Q: A proline sits in a loop just past a helix of this target, an HPr domain-containing protein from Eubacteriales. How does the antibody Fv meet it?

Target sequence: MITKKMFSTINEIQQIQRLASVCPEPVGIHSEDGSIIIDAKSYIGMYAIDFRRPVCIVTESKEFHEAIRDIGKTITD

Starting design: VH: QVQLVQSGAEVKKPGASVKVSCKASGYDITLGAMHWVRQAPGQGLEWMGRIIVEYDLIKYAPRLQDRVTMTRDTSTSTVYMELSSLRSEDTAVYYCARQLTPDGLDYWGQGTTVTVSS VL: DVVMTQSPLSLPVTLGQPASISCKSSQSLLHSNGITTLHWFQQRPGQSPRRLIYKVSNRASGVPDRFSGSGSGTDFTLKISRVEAEDVGVYYCMQMKQYPFTFGQGTRLEIK

Predicted complex (target, then binder):
Amino acid sequence: MITKKMFSTINEIQQIQRLASVCPEPVGIHSEDGSIIIDAKSYIGMYAIDFRRPVCIVTESKEFHEAIRDIGKTITD
Amino acid sequence: QVQLVQSGAEVKKPGASVKVSCKASGYDITLGAMHWVRQAPGQGLEWMGRIIVEYDLIKYAPRLQDRVTMTRDTSTSTVYMELSSLRSEDTAVYYCARQLTPDGLDYWGQGTTVTVSS
Amino acid sequence: DVVMTQSPLSLPVTLGQPASISCKSSQSLLHSNGITTLHWFQQRPGQSPRRLIYKVSNRASGVPDRFSGSGSGTDFTLKISRVEAEDVGVYYCMQMKQYPFTFGQGTRLEIK
Repeated sequence: MITKKMFSTINEIQQIQRLASVCPEPVGIHSEDGSIIIDAKSYIGMYAIDFRRPVCIVTESKEFHEAIRDIGKTITD
Repeated sequence: QVQLVQSGAEVKKPGASVKVSCKASGYDITLGAMHWVRQAPGQGLEWMGRIIVEYDLIKYAPRLQDRVTMTRDTSTSTVYMELSSLRSEDTAVYYCARQLTPDGLDYWGQGTTVTVSS
Repeated sequence: DVVMTQSPLSLPVTLGQPASISCKSSQSLLHSNGITTLHWFQQRPGQSPRRLIYKVSNRASGVPDRFSGSGSGTDFTLKISRVEAEDVGVYYCMQMKQYPFTFGQGTRLEIK
């Protein structure tokens, strides 16, 4: 399952990391062009992605996708 | 110093409810999740559920989902577990346990003994 | 539900001797990202459980290096290289891969 997101603040990005840290399923963050893939549970890995552009949240956790519904802006294309 | 302090022992009759509190100090309770785990006398550990405190997101063990309710009060740094329609097999020590990371349950409360007897 | 099976359930050990505890899961605990969420807890007599080993082989803070964990997939082992008197208690494995999270039945370690 994939949700495309645009984040406006560092706090929103920190919310994703904190939520991923208690999610049993893996949570991946993919750059818009797919060239960079990081683990949302890794604080250091979060520096590798340019969050000024949309990103893809990739996880099998339905609960995670529901929880992030109101974190940042969902991009529907 | 991270500390989880639970409410005192309870004696209840079958059919009643019990509400156990877990007060956190030494960290921001809105970080991560709080789990509840119980242990019947002489028995092993049973996971009851968890609450992701910041978002009030709750997952219950299916075996208990009809009788257990987990809530939080962030203003008092406290989470609660309520178990209704008590039976004798609910006699146990009830623990809260913290999860901040994928590395499991790092701090546990002291436990609350709940005795269900007629 | 993922069933966690420990053996032995009772483990008498002579002081200074090694101890080994097995934990087997009914399903693989390996996630697609290569992480295995299998944890070990120690419960000393009259105390709350404490985290001992996390993610198969990582010792929690304050845990002596005589404790080690290993395994993969469905088969896991906790080892104590030289048992000390303070190691008396019950040891539980726990999976945190899928809901509901589940524990093994526990292994009671005693000094004989």

A: Every structure here is a computer model, and every binding outcome is predicted from those models rather than measured. Numbering runs sequentially along each chain. That proline, target Pro24, lies against light Tyr99 and Phe101, while light His31 hydrogen-bonds to its backbone. The heavy chain covers target Leu19 and Val22 on the helix and forms salt bridges with target Arg18 and Glu63.

Q: Each round starts from the best design so far, the parent. With heavy glycine 32 to phenylalanine and light tyrosine 99 to phenylalanine, is binding tightened or loosened?

A: Greatly loosened, by the look of the prediction. Heavy Gly32 only grazes target Val22, and light Tyr99 rests on target Pro24. The variant cannot be placed reliably, so neither substitution can be singled out. Both are dropped.

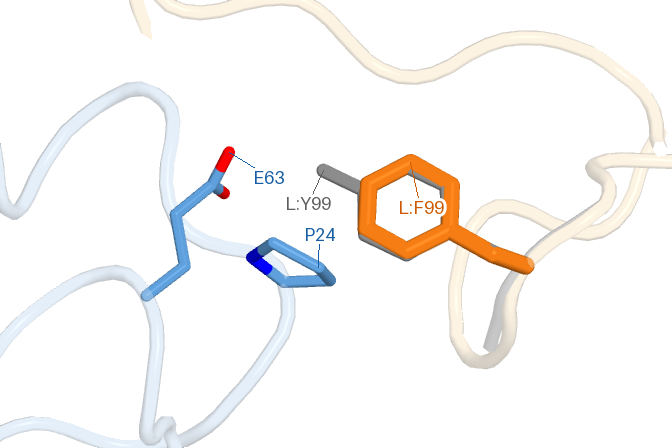
Light tyrosine 99 to phenylalanine is overlaid on the parent's pose, with the old side chain gray, the new one orange, and target Pro24 and Glu63 blue. Dashes in these pictures mark polar contacts in a single prediction; the description keeps to bonds found in a majority of the models.

Q: What's the binding outcome of heavy isoleucine 52 to valine with heavy glutamine 99 to tyrosine?

A: A large predicted reduction, so the parent stays. Both original residues touch target Val22, and heavy Ile52 also meets target Leu19. Shortening one while enlarging the other may spoil the fit around the helix, though no dependable structure shows this.

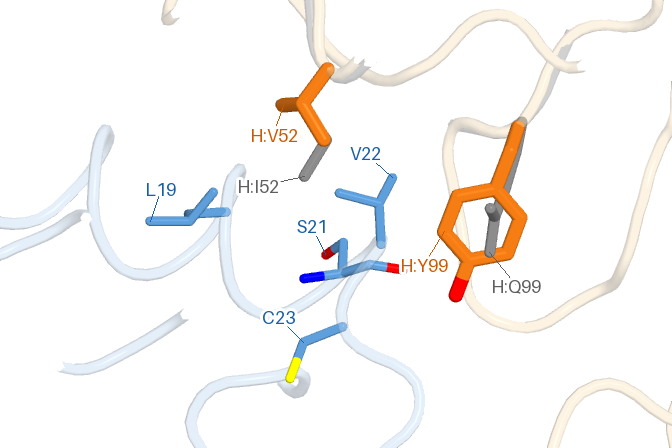
Heavy glutamine 99 to tyrosine and isoleucine 52 to valine are overlaid on the parent's pose beside target Leu19, Ser21, Val22 and Cys23.

Q: Can I order light tyrosine 99 to aspartate without worrying about losing binding?

A: No, predicted binding drops sharply, and tyrosine stays. The new contacts are uncertain, but aromatic rings pack well against proline, and a short, charged aspartate is probably a poor cover for target Pro24.

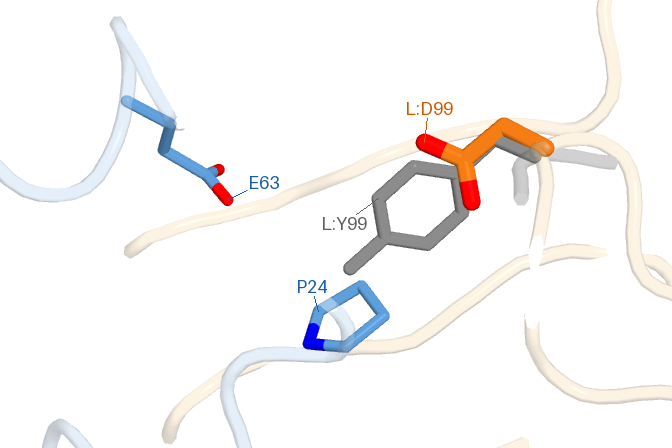
Light tyrosine 99 to aspartate is superimposed on the parent's pose near target Pro24 and Glu63.

Q: Do heavy arginine 50 to tyrosine and light tyrosine 99 to arginine tighten or loosen binding?

A: They are predicted to loosen it severely, and neither is kept. The pair removes both the charge that bridges to target Glu63 and a ring against target Pro24. Either loss could explain why the model finds no convincing arrangement.

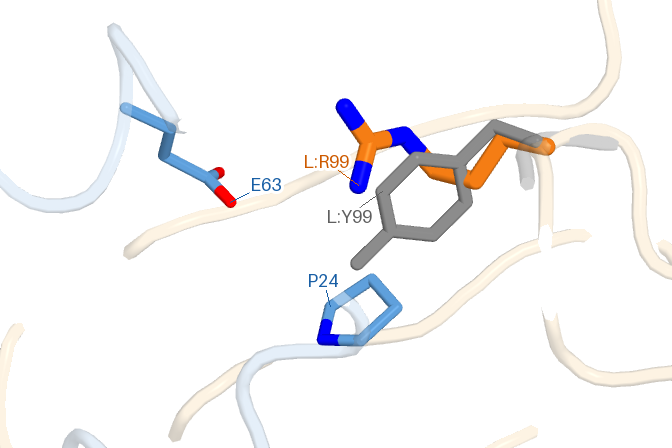
Light tyrosine 99 to arginine is laid onto the parent's pose by target Pro24 and Glu63.

Q: What comes of heavy alanine 33 to methionine with heavy tyrosine 55 to glutamate?

A: A steep reduction in computed binding, leaving the parent unchanged. Heavy Ala33 sits against target Val22, while heavy Tyr55 hydrogen-bonds to target Gln15 and lies on Leu19 and Ile71. Methionine may crowd the first spot, and glutamate may suit the greasy second one poorly, but their placement is unresolved.

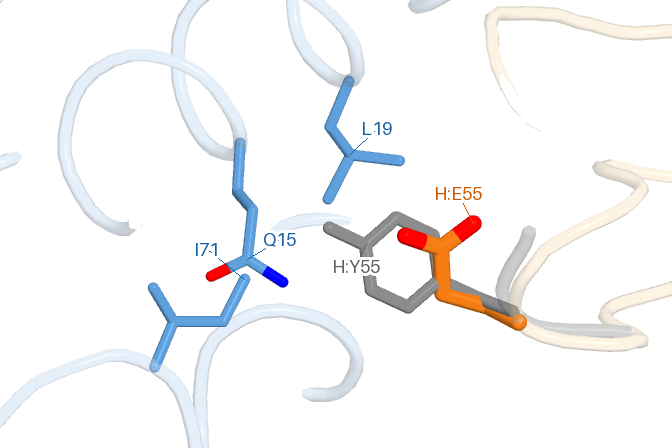
Heavy tyrosine 55 to glutamate is overlaid on the parent's pose with target Gln15, Leu19 and Ile71.

Q: Can I order heavy threonine 101 to asparagine with light asparagine 33 to aspartate and keep binding?

A: Yes, binding is expected to improve greatly, and this becomes the parent. Heavy Thr101 brushes target Ser21, and asparagine brushes Val22 as well. Light Asp33 keeps the packing against target Pro26 but sits near the like charge of target Asp39, and heavy Ala33 loses its contact with target Val22. These contacts don't explain the gain.

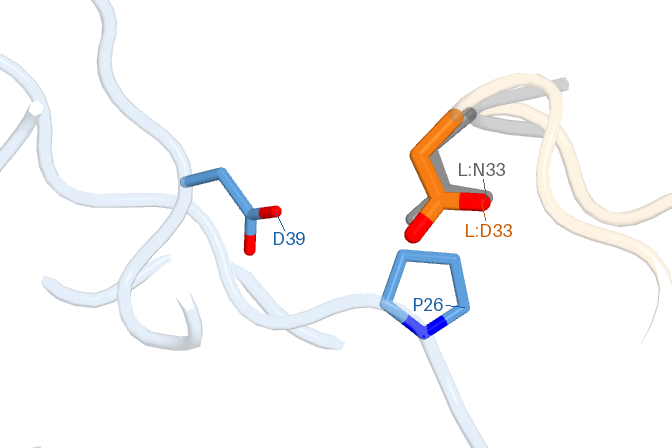
Light asparagine 33 to aspartate is shown with target Pro26 and Asp39.

Q: With heavy leucine 100 to glycine and light threonine 37 to serine, is binding tighter or looser?

A: Far looser in the prediction, so both are discarded. Heavy Leu100 only skims target Ser21 and Val22, and light Thr37 makes no consistent target contact. The variant has no trustworthy placement; perhaps the original side chains support the binder's own loops.

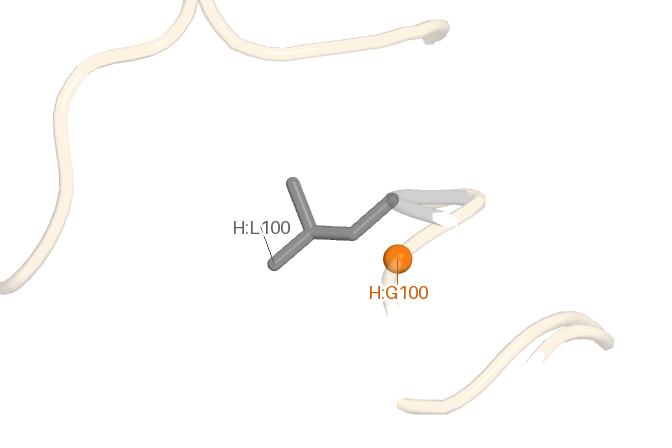
Heavy leucine 100 to glycine is superimposed on the parent's pose.

Q: What's the outcome of heavy arginine 50 to serine with light phenylalanine 101 to methionine?

A: A large predicted reduction, and the parent stands. Serine cannot form the salt bridge to target Glu63, and methionine replaces a flat ring on target Pro24 with a flexible chain. Either could matter, and the modelled complex is too uncertain to say more.

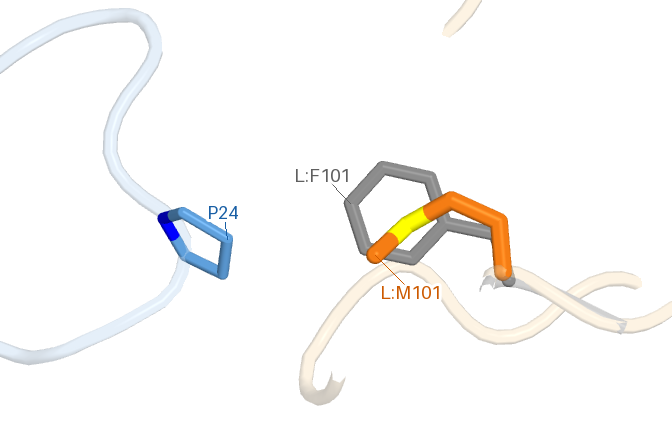
Light phenylalanine 101 to methionine is laid onto the parent's pose next to target Pro24.

Q: Is heavy glutamine 99 to leucine safe to order?

A: No, binding is predicted to fall steeply, so glutamine stays. It lies against target Val22, where leucine might seem a natural partner, yet no reliable complex emerges. Glutamine's shape or polar tip may help organize this heavy-chain loop.

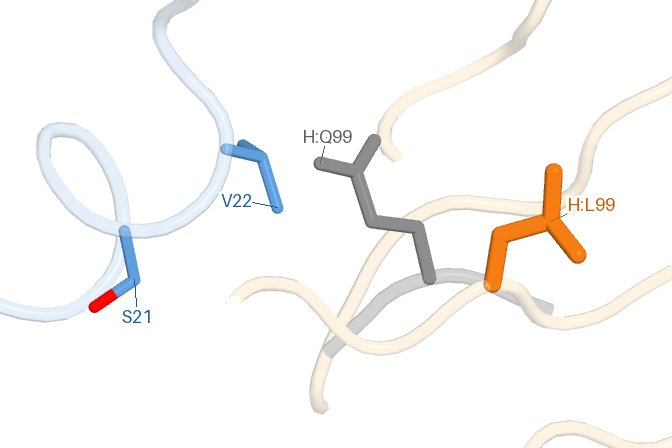
Heavy glutamine 99 to leucine is overlaid on the parent's pose near target Ser21 and Val22.

Q: Does light methionine 96 to valine tighten or loosen binding?

A: Seemingly neither, going by the prediction, so it isn't adopted. Both side chains only graze target Pro24. Heavy Ala33 regains its packing on target Val22 while heavy Tyr55 loses its hydrogen bond to target Gln15, changes that may cancel.

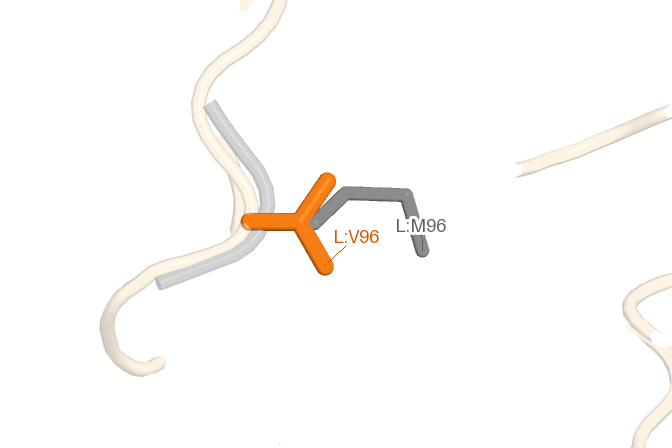
Light methionine 96 to valine is shown in close-up.

Q: What happens to binding with heavy proline 102 to glutamine and light lysine 97 to tyrosine?

A: A predicted improvement, and both carry forward. Heavy Pro102 rests on target Ser21, whereas glutamine hydrogen-bonds to the backbone of target Ser21 and Cys23 and leans on Lys41. Light position 97 hardly reaches target Pro24 either way. Elsewhere, light His31 gains packing on that proline, and heavy Tyr55 loses a hydrogen bond to target Gln15. The new backbone bonds are a plausible cause, though this round doesn't isolate them.

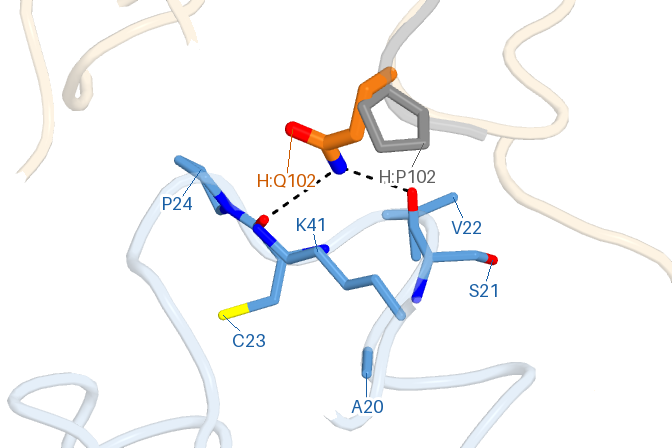
Heavy proline 102 to glutamine is shown with target Ala20 through Pro24 and Lys41.

Q: Can I order light tyrosine 99 to phenylalanine by itself without losing binding?

A: No, computed binding drops, and tyrosine is retained. Both rings sit against target Pro24, so that contact doesn't explain the difference. The hydroxyl apparently contributes something beyond ring packing.

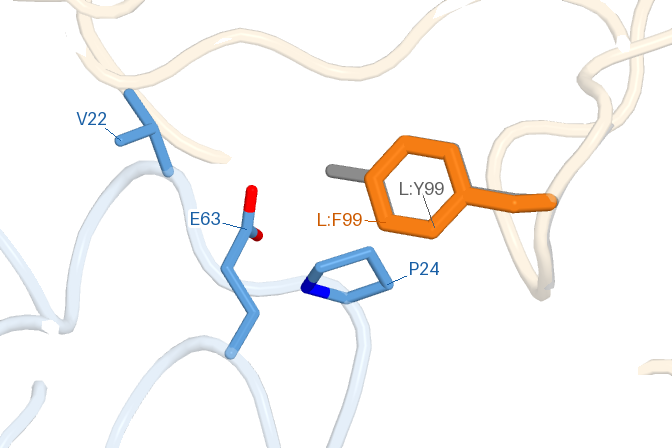
Light tyrosine 99 to phenylalanine appears beside target Val22, Pro24 and Glu63.

Q: With heavy arginine 50 to glutamate and heavy isoleucine 52 to leucine, is binding tightened or loosened?

A: Greatly loosened, as modelled, so the parent holds. Glutamate would face target Glu63 with a like charge where arginine makes a salt bridge, and leucine's different branching may fit target Leu19 and Val22 less well. Both are inferences, since the variant has no settled position.

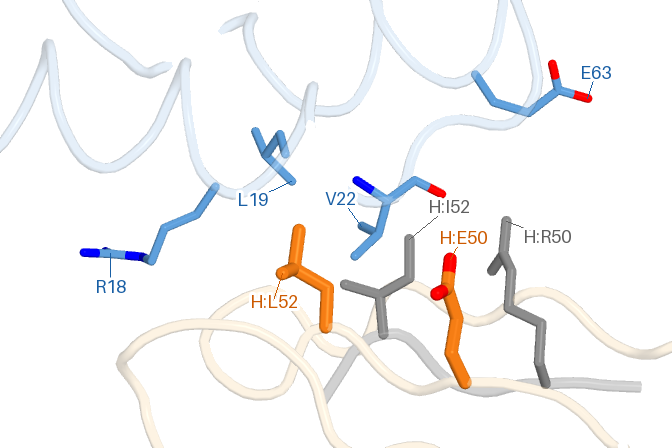
Heavy isoleucine 52 to leucine and arginine 50 to glutamate are overlaid on the parent's pose with target Arg18, Leu19, Val22 and Glu63.

Q: What's the outcome of heavy glutamine 102 to isoleucine with light histidine 31 to phenylalanine?

A: A large reduction in predicted binding, and neither is kept. Heavy Ile102 still meets target Lys41 and makes a backbone-to-backbone hydrogen bond with target Ser21, but the bond to Cys23 is gone. Light Phe31 spreads over target Pro24, Glu25 and Pro26 without histidine's bond to the Pro24 backbone. Nonpolar contact seems a poor trade for these hydrogen bonds.

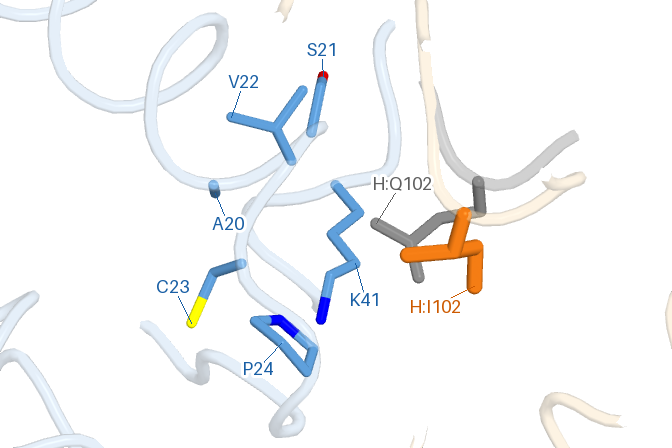
Heavy glutamine 102 to isoleucine is shown with target Ala20 through Pro24 and Lys41.

Q: Can I order heavy tyrosine 55 to phenylalanine without worrying about binding?

A: Yes, binding is predicted to improve, and the substitution is kept. In the parent, tyrosine hydrogen-bonds to the backbone of target Gln15. Phenylalanine packs against that residue instead and still covers target Leu19 and Ile71. This largely nonpolar patch probably favors the ring without its hydroxyl.

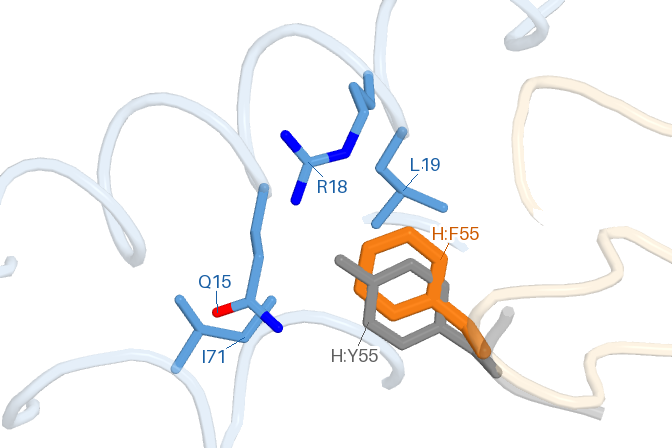
Heavy tyrosine 55 to phenylalanine appears among target Gln15, Arg18, Leu19 and Ile71.

Q: Which design comes out best overall?

A: The one carrying heavy Phe55, Asn101 and Gln102 with light Asp33 and Tyr97. It is predicted to bind far better than the start, and its interface is modelled with confidence.

Final design: VH: QVQLVQSGAEVKKPGASVKVSCKASGYDITLGAMHWVRQAPGQGLEWMGRIIVEFDLIKYAPRLQDRVTMTRDTSTSTVYMELSSLRSEDTAVYYCARQLNQDGLDYWGQGTTVTVSS VL: DVVMTQSPLSLPVTLGQPASISCKSSQSLLHSDGITTLHWFQQRPGQSPRRLIYKVSNRASGVPDRFSGSGSGTDFTLKISRVEAEDVGVYYCMQMYQYPFTFGQGTRLEIK

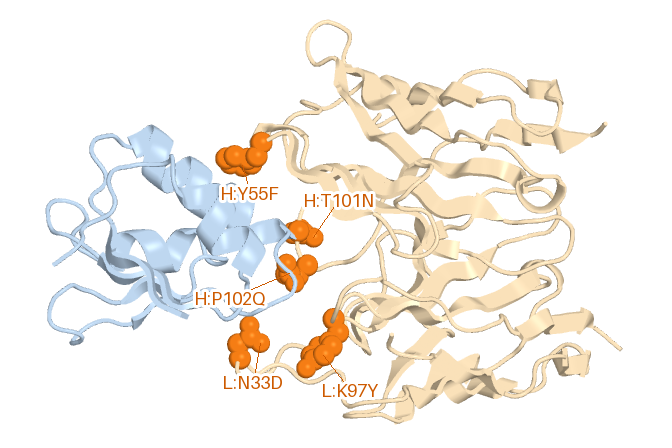
The whole final complex shows the target in pale blue and the binder in pale orange, with side chains that differ from the start as orange spheres.

Q: So what does this target want from a binder?

A: Around target Pro24, the predictions favor rings, with tyrosine specifically at light 99 and phenylalanine at light 101. They also favor side chains that hydrogen-bond to the target's backbone, namely light His31 and heavy Gln102. Along the helix, they favor heavy Phe55 on target Leu19 and nearby Ile71, heavy Ile52 and Gln99 on target Val22, and a positive heavy Arg50 facing target Glu63. Heavy Glu54 pairs with target Arg18 and heavy Leu57 covers target Ala67, though neither is varied.

Heavy Asn101 and light Asp33 are favored as a pair, for unclear reasons. Single substitutions argue against aspartate or phenylalanine at light 99 and leucine at heavy 99. Paired ones suggest, less directly, avoiding loss of the positive charge at heavy 50, glycine at heavy 100, and nonpolar replacements for the side chains that bond to the target's backbone.